Minibinder replacements against a Bacillus SLH domain-containing protein

Target, an SLH domain-containing protein from Bacillus: MKKKMFRIMAAATIMGGLLVSANVPNIKAEEYPEMIVFDDVPVNHWAYDYILDAAYNKIMLGYGNGKFGVGDNVTREQVAAVLYRALNIKHEGPLKNPYNDISERSTMFPNEILALTERGMFKGDEKGNFRPRETITRAEVAQVLTQTYSFEVKQQHTFKDVPNNYWAKNAISALQSNNVIVGTGNGKFEPHKIVTREQYAIFLYKAIINFHLKNE

Starting binder: MTKEELMEEFLRLVEQVIALSEYFSDIDMRHLERMKAWAEKGPGGMTYKQLKNAIAYIKVRMEQNGVDAPELMRELEELEKEVEKAEKAA

Folding the sequences together gives this model.
């Protein structure tokens, strides 16, 4: 019961330009909510438009205190919750729990995590843990997004800091060759760097847009 | 200026910004269209804080995108001052 109450927003229709215009044919005009102003997101912030687009589409929500969390590292459970909303997943029946560290006491998002895991978008570490409160690396986000949107490698990546035997090589190649990522400059991807909430908003936006472009 | 007058002026100006659509990305245009929709609700469509943020957004995007519309920029700056004045009087 408590989990289903928290699921109301995630079960809500994804609104706005990221997914609604591409995934919901002839939707009725959606009422725009009141204007969102995040106290920690100045209008000249490089991610401003991506943050606001994610918020209006109810994909990435602020903290409820007038802040988005710019500069905060995104957690693995937040990545899962965001993807669950972006995909408009409706799960039915009991979900298998392969994790040692997922329950309603360890995360607010157990169903999101389990539903995405069942779809192959996440899997546990060698110890069977999801690690819901931990941060996520750029390489891990690349893997999750490649699996989520089924990007295929069209060309090998060009990043000088990603070895040929790197575990995420194929995901990074798939994202770059599908125009989802361009790296951090100087020919680098920085696969071990931790992802901030605003960086995740941009990764997700570009994954969604390029997913729709490849399926036209 | 009353709040109603401020919102009517903002609506007039945002419509002119939207008409310059070739200078703006699709994501910019979505936000500009939301601003138009809020302005069309009248004085209750935005608070003073929200209206100041909307004007600042437009000015920043016009500058970043190299929009050559100095009279429109001047009107936006003037509106921004009037909004600040009205907010302080409230």
């Amino acid at each position: 019961m408590k989990k289903k109450m928290f699921r109301i927003m995630a079960a809500a229709t994804i609104m706005g330009g990221l997914l609604v215009s591409a995934n919901v044919p002839n939707i009725k005009a959606e009422e725009y909510p009141e204007m969102i102003v995040f106290d920690d997101v100045p209008v000249n912030h490089w991610a401003y438009d991506y943050i606001l687009d994610a918020a209006y589409n109810k994909i990435m929500l602020g903290y409820g205190n007038g802040k988005f969390g710019v500069g905060d590292n995104v957690t693995r459970e937040q990545v899962a919750a965001v993807l669950y909303r972006a995909l408009n997943i409706k799960h039915e029946g009991p979900l298998k729990n392969p994790y040692n560290d997922i329950s309603e006491r360890s995360t607010m998002f157990p169903n999101e995590i389990l539903a995405l895991t069942e779809r192959g978008m996440f899997k546990g570490d060698e110890k069977g843990n999801f690690r819901p409160r931990e941060t996520i690396t750029r390489a891990e986000v690349a893997q999750v997004l490649t699996q989520t949107y089924s990007f295929e490698v069209k060309q090998q990546h060009t990043f000088k800091d990603v070895p040929n035997n790197y575990w995420a090589k194929n995901a990074i190649s798939a994202l770059q060759s599908n125009n989802v990522i361009v790296g951090t400059g100087n020919g680098k991807f920085e696969p071990h760097k931790i992802v901030t909430r605003e960086q995740y908003a941009i990764f997700l936006y570009k994954a969604i847009i390029n997913f729709h472009l490849k399926n036209e | 200026m009353t709040k109603e007058e401020l919102m009517e002026e903002f609506l007039r100006l945002v419509e002119q910004v939207i008409a310059l659509s070739e200078y703006f990305s699709d994501i910019d245009m979505r936000h500009l269209e939301r601003m138009k929709a809020w302005a069309e609700k009248g004085p209750g469509g935005m608070t003073y804080k929200q209206l100041k943020n909307a004007i600042a957004y437009i000015k920043v995007r016009m500058e970043q995108n190299g929009v050559d519309a100095p009279e429109l920029m001047r009107e936006l700056e003037e509106l921004e001052k009037e909004v600040e004045k009205a907010e302080k009087a409230a």

All structures and outcomes here are computed predictions, judged at the binding interface rather than measured.

Carrying W38R and N53V, the binder is predicted to hold the target about as strongly as the starting design, which stays the baseline. In helix 2, W38 lies against target E34, M35 and Y56 and hydrogen-bonds to the P33 backbone; arginine bonds to the Y32 backbone instead and touches P33 and E34. In helix 3, valine keeps N53's packing on target M35 and V37 but cannot bond to Y48. Binder H31 also reaches target L52, so gains may offset losses.

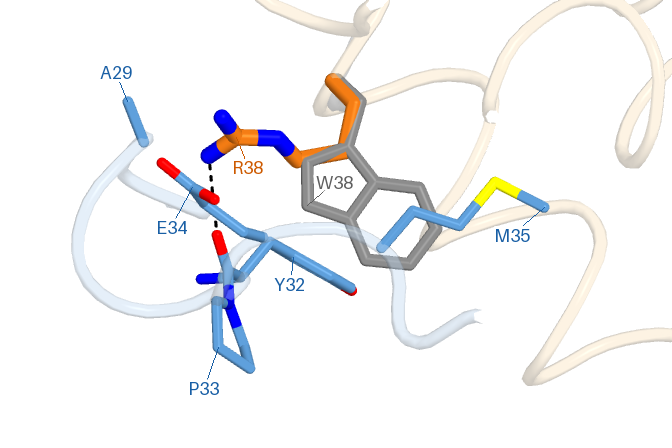
W38R near target Y32, P33, E34 and M35, with the old binder laid onto the new pose, the old side chain gray, the new one orange and target residues blue. In every panel, a dashed line is a polar contact in that particular model; the discussion ignores those that don't recur across predictions.

The I27V and A56I candidate looks like a step backward in the prediction. I27, in helix 2, fits against target D49, Y50, D53 and Y205, while the shorter valine reaches only D49. In helix 3, isoleucine touches target V43 just as A56 does. Lost packing at 27 is a plausible cause, though binder W38 also loses its backbone hydrogen bond.

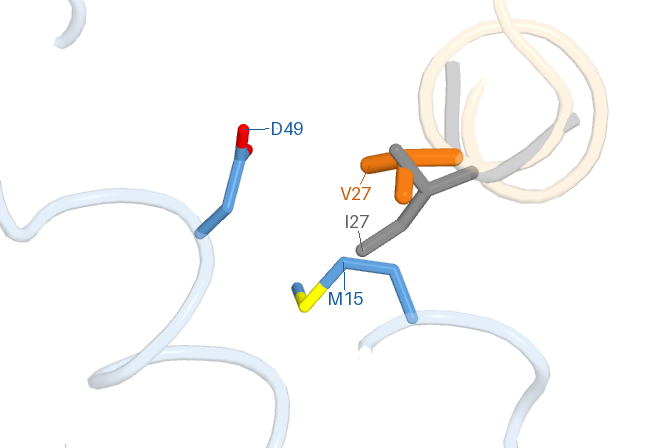
I27V with target M15 and D49, the old binder laid onto the new pose.

Should H31W and W38F be adopted, the target is expected to be held far more weakly. In helix 2, H31 touches only target Y56, whereas tryptophan adds L52 and D49, including a backbone hydrogen bond. Phenylalanine keeps much of W38's packing but lacks the ring NH to bond with target P33. Binder R34 and N53 each lose a contact and K41 gains some, so the contacts do not readily explain so large a drop.

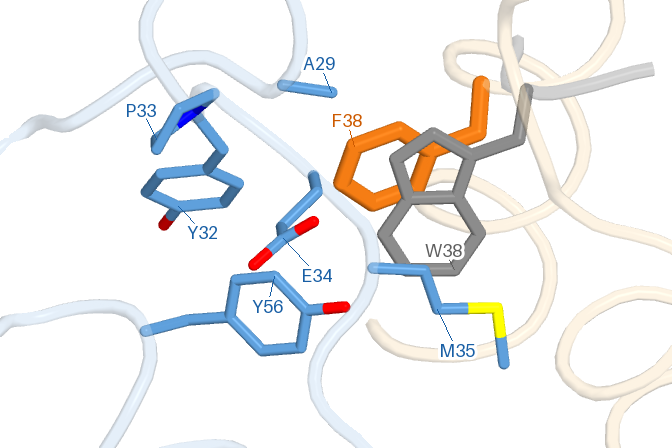
W38F among target Y32, P33, E34, M35 and Y56.

The annotation for R34A and M35V is strongly affinity-reducing, as modelled. No reliable binding pose emerges. In the baseline's helix 2, R34 forms a salt bridge with target D53 and rests on Y32 and Y56, while binder M35 only grazes the target's own M35. Alanine offers neither arginine's charge nor its reach, making it the likelier culprit, though the two are not tested apart.

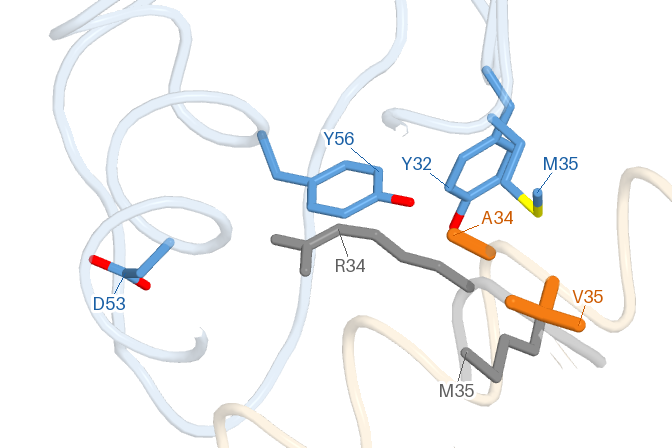
R34A and M35V with target Y32, M35, D53 and Y56.

With M46F and K49R, the binder forms a stronger predicted interaction, and this candidate becomes the baseline. In helix 3, arginine keeps K49's salt bridge to target D39 and adds packing on V37. Loop residue M46 touches target M35, but phenylalanine finds no lasting partner. Elsewhere, binder H31 gains target L52 and binder M35 settles on target M35, while W38 and N53 lose contacts. Arginine's longer reach may help, but the credit belongs to the pair.

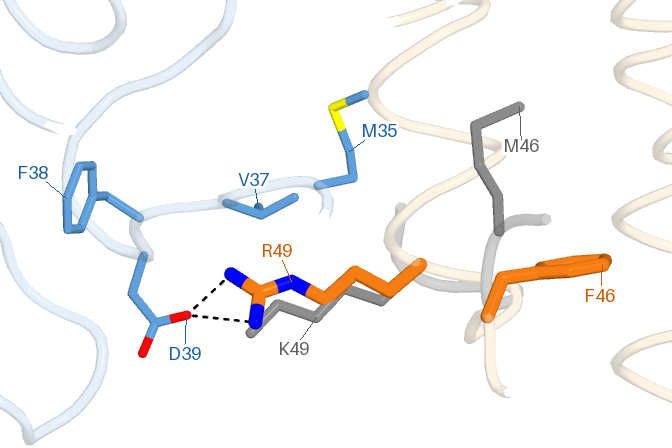
K49R and M46F with target M35, V37, F38 and D39.

Honestly, A56V with Y57K looks like a large step backward in the model. Y57, in helix 3, packs against target V43, Y48 and D49 and hydrogen-bonds to D49. Lysine makes a salt bridge there and still touches V43 and Y48, while valine keeps A56's contact with V43. However, the binder moves, and its N53 and R61 lose hydrogen bonds. A flexible charged chain may be a poor substitute for a ring that seats the helix.

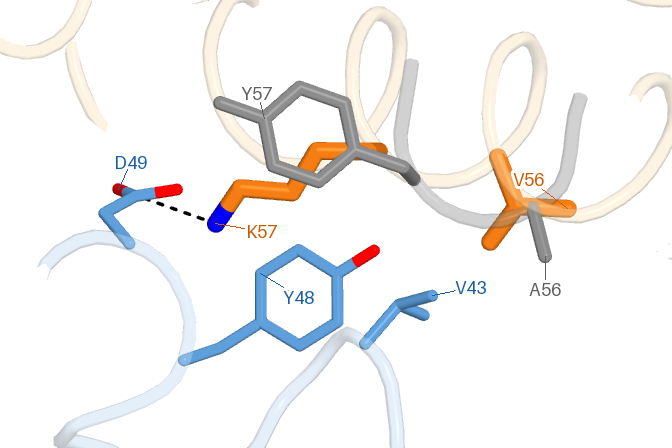
Y57K and A56V with target V43, Y48 and D49.

Adopting D26E and H31R is predicted to loosen the hold on the target greatly. Both sit in helix 2. D26 only brushes target F6, glutamate has no stable contact, and arginine touches target L52 as H31 does. The pose changes, costing binder R34 its salt bridge to target D53, and I27 and Y57 some packing. A long positive side chain beside R30 and R34 may disturb their arrangement.

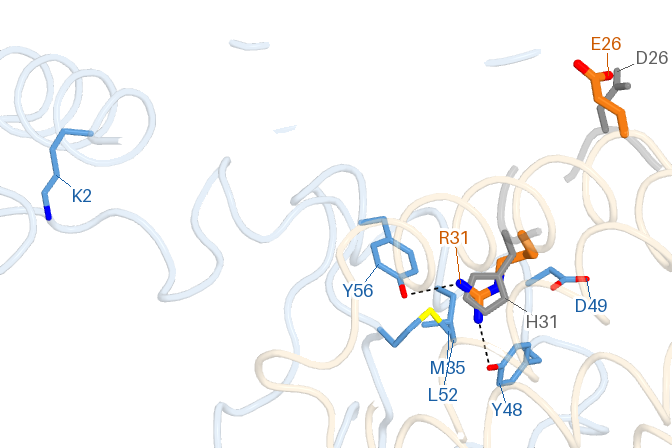
H31R and D26E with target M35, Y48, D49, L52 and Y56.

A37S with Q50H is annotated as reducing predicted affinity. In helix 2, the more polar serine loses A37's contact with target Y32. In helix 3, histidine preserves Q50's packing and backbone hydrogen bond at target M35 and adds V37. The only visible loss is small, so the contacts leave the cause uncertain.

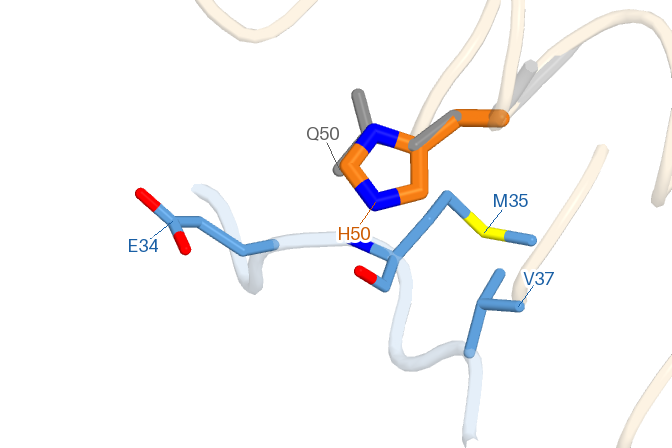
Q50H with target E34, M35 and V37.

Carrying W38N and A90E, the binder forms a much weaker modelled interaction than the baseline. Asparagine still touches target M35 and gains a hydrogen bond to the P33 backbone, while position 90, at the binder's C-terminus, has no steady contact either way. The contacts do not account for the drop. Lost bulk might matter, but the earlier W38F candidate also fares badly with a large ring.

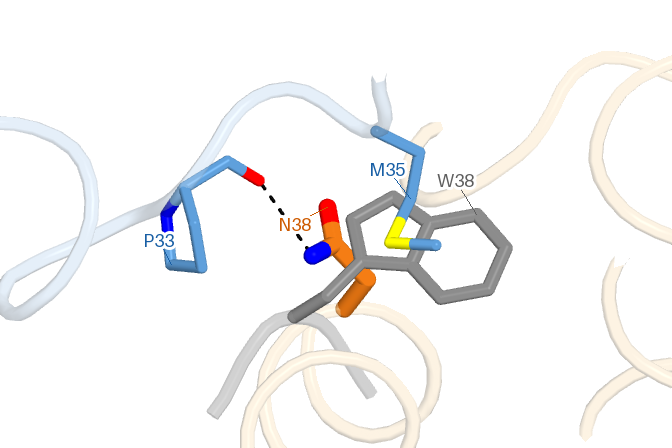
W38N with target P33 and M35.

The R49F and R61Y candidate looks like a major setback in the prediction. The model no longer places the binder with confidence. In the baseline, these helix 3 arginines pair with target D39 and D49 respectively, and R61 also bonds to the V43 backbone. Neutral rings cannot form salt bridges, which suggests that this acidic surface needs at least one of the two charges.

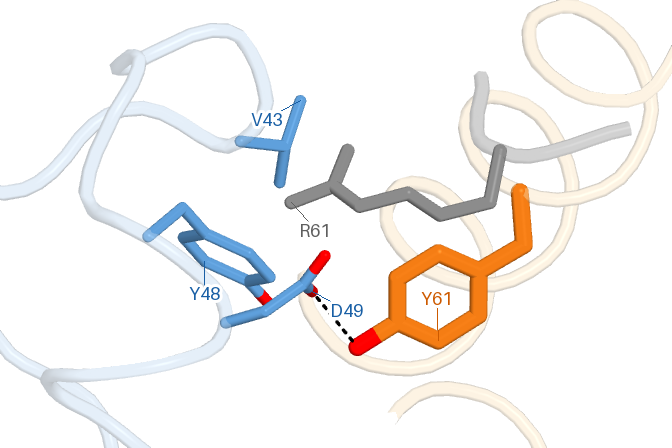
R61Y with target V43, Y48 and D49.

Should N53D and Y57L be adopted, the predicted grip becomes far weaker. Aspartate packs on target V37 and V43 but loses N53's hydrogen bond to Y48 and brings negative charge to an acidic surface. Leucine keeps Y57's contacts with target V43 and Y48 but neither touches nor bonds to D49. Either change could be responsible, and new contacts from binder H31 to target D49 and D53 do not compensate.

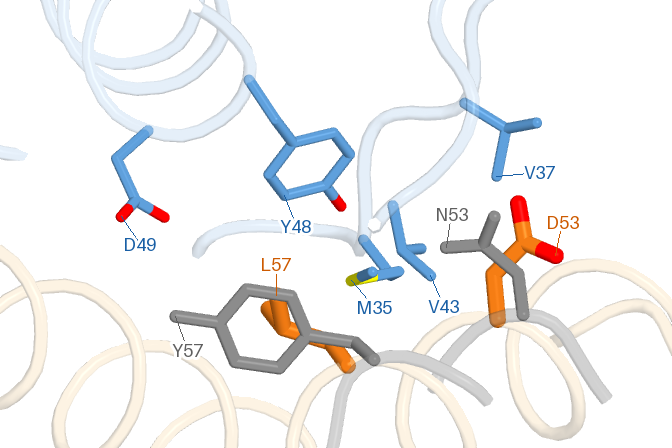
Y57L and N53D with target M35, V37, V43, Y48 and D49.

The computed annotation for E33N and A37G is roughly affinity-neutral, so the baseline stays. In helix 2, E33 only skims target R7 and A37 rests on Y32; neither new residue keeps a steady contact. The Y32 contact therefore seems dispensable, and its loss alone is unlikely to explain the earlier A37S and Q50H result.

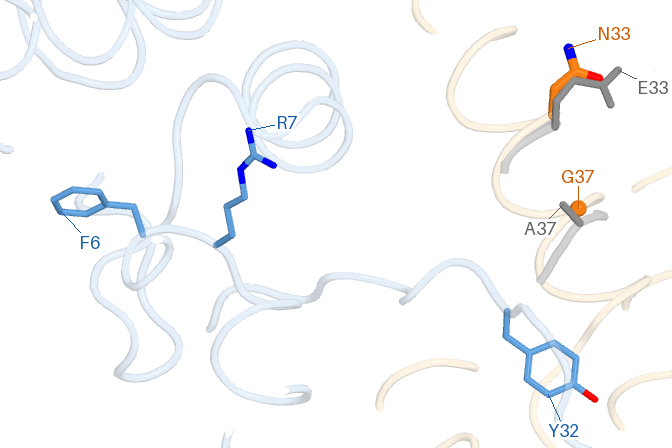
A37G and E33N with target F6, R7 and Y32.

With Q50I and R61F, the binder's predicted interaction is far weaker than the baseline's. Isoleucine still packs on target M35 but cannot make Q50's hydrogen bond to its backbone. Phenylalanine gives up R61's bond to the target V43 backbone and its salt bridge to D49, and finds no stable partner. The binder shifts, probably because helix 3 loses polar anchors at two separate points.

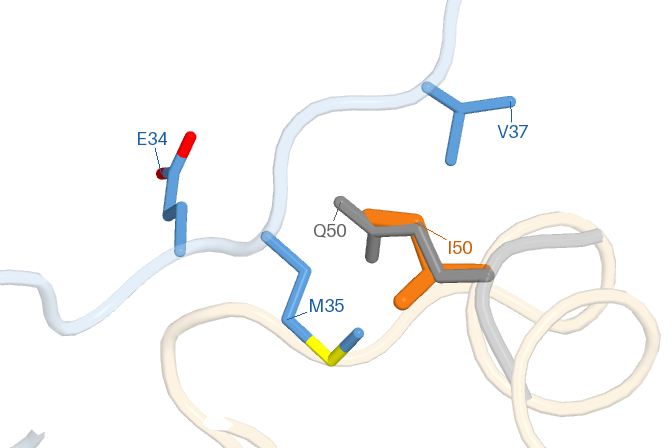
Q50I with target E34, M35 and V37.

The D28Q and P70E candidate looks like an improvement in the model and becomes the baseline. In helix 2, D28 sits close to the equally negative target D49, whereas neutral glutamine just grazes it. Position 70, in helix 4, has no steady contact before or after. The pose adjusts, with binder I27 gaining target D53, and H31 packing on D49 and bonding to its backbone. Relief of repulsion is the natural inference, though P70E may contribute indirectly.

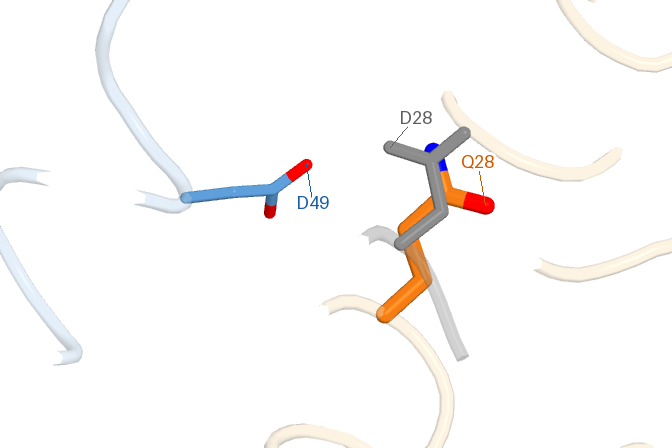
D28Q beside target D49.

Should D26P and N53V be adopted, the target is expected to be held about equally tightly, so the baseline stands. Proline drops D26's faint contacts with target K4 and M5. Valine keeps N53's packing on target V37 without the Y48 hydrogen bond, while binder W38 and A54 gain contacts with target E34 and M35 respectively. Both candidates with N53V come out level, suggesting that this bond is optional.

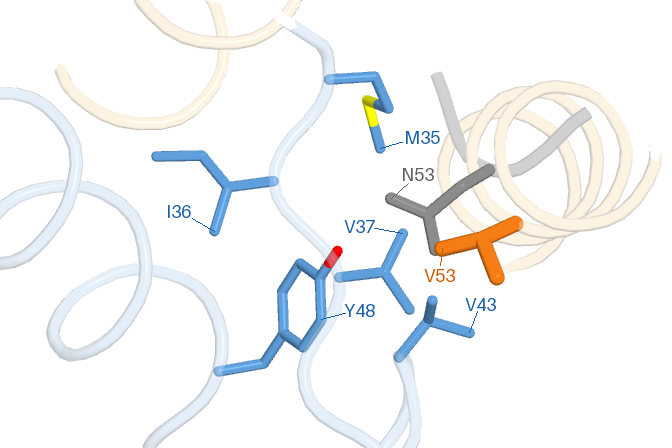
N53V among target M35, V37, V43 and Y48.

The best design overall carries D28Q, M46F, K49R and P70E, and is predicted to bind far better than the start, with a confidently modelled interface.

Final binder: MTKEELMEEFLRLVEQVIALSEYFSDIQMRHLERMKAWAEKGPGGFTYRQLKNAIAYIKVRMEQNGVDAEELMRELEELEKEVEKAEKAA

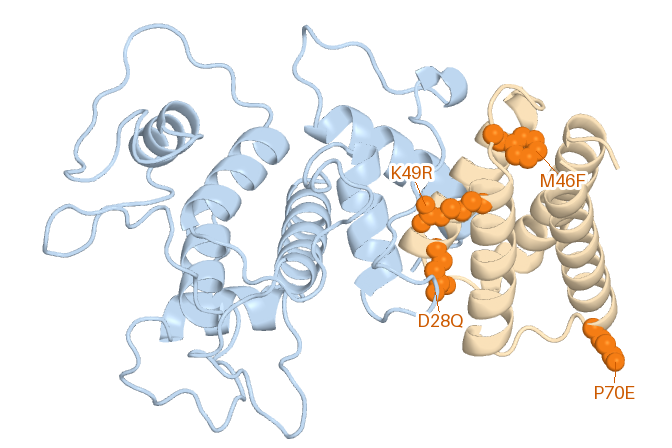
The final complex, with the target pale blue, the binder pale orange and side chains that differ from the start as orange spheres.

The predictions favor a binder that meets this target's acidic residues with well-placed positive charge: R30 and R34 at target D53, R49 at D39, and R61 at D49. Around these, they favor an isoleucine at 27 to reach target Y50 and Y205, a compact H31 against D49 and L52, W38 on M35, and Q50 bonding to the M35 backbone. Binder Y57 supplies both a ring for target V43 and Y48 and a hydroxyl for D49, with V60 packing on V43 and N44. Binder positions 26, 33 and 37 show some tolerance, and 53 accepts asparagine or valine.

The predictions disfavor acidic side chains at binder 28 and possibly 53, removing the charge at 34 or 61, replacing Y57 with lysine or leucine, and enlarging H31. Every candidate changes two residues, so these preferences remain inferences, and added contacts alone do not reliably mean stronger predicted binding.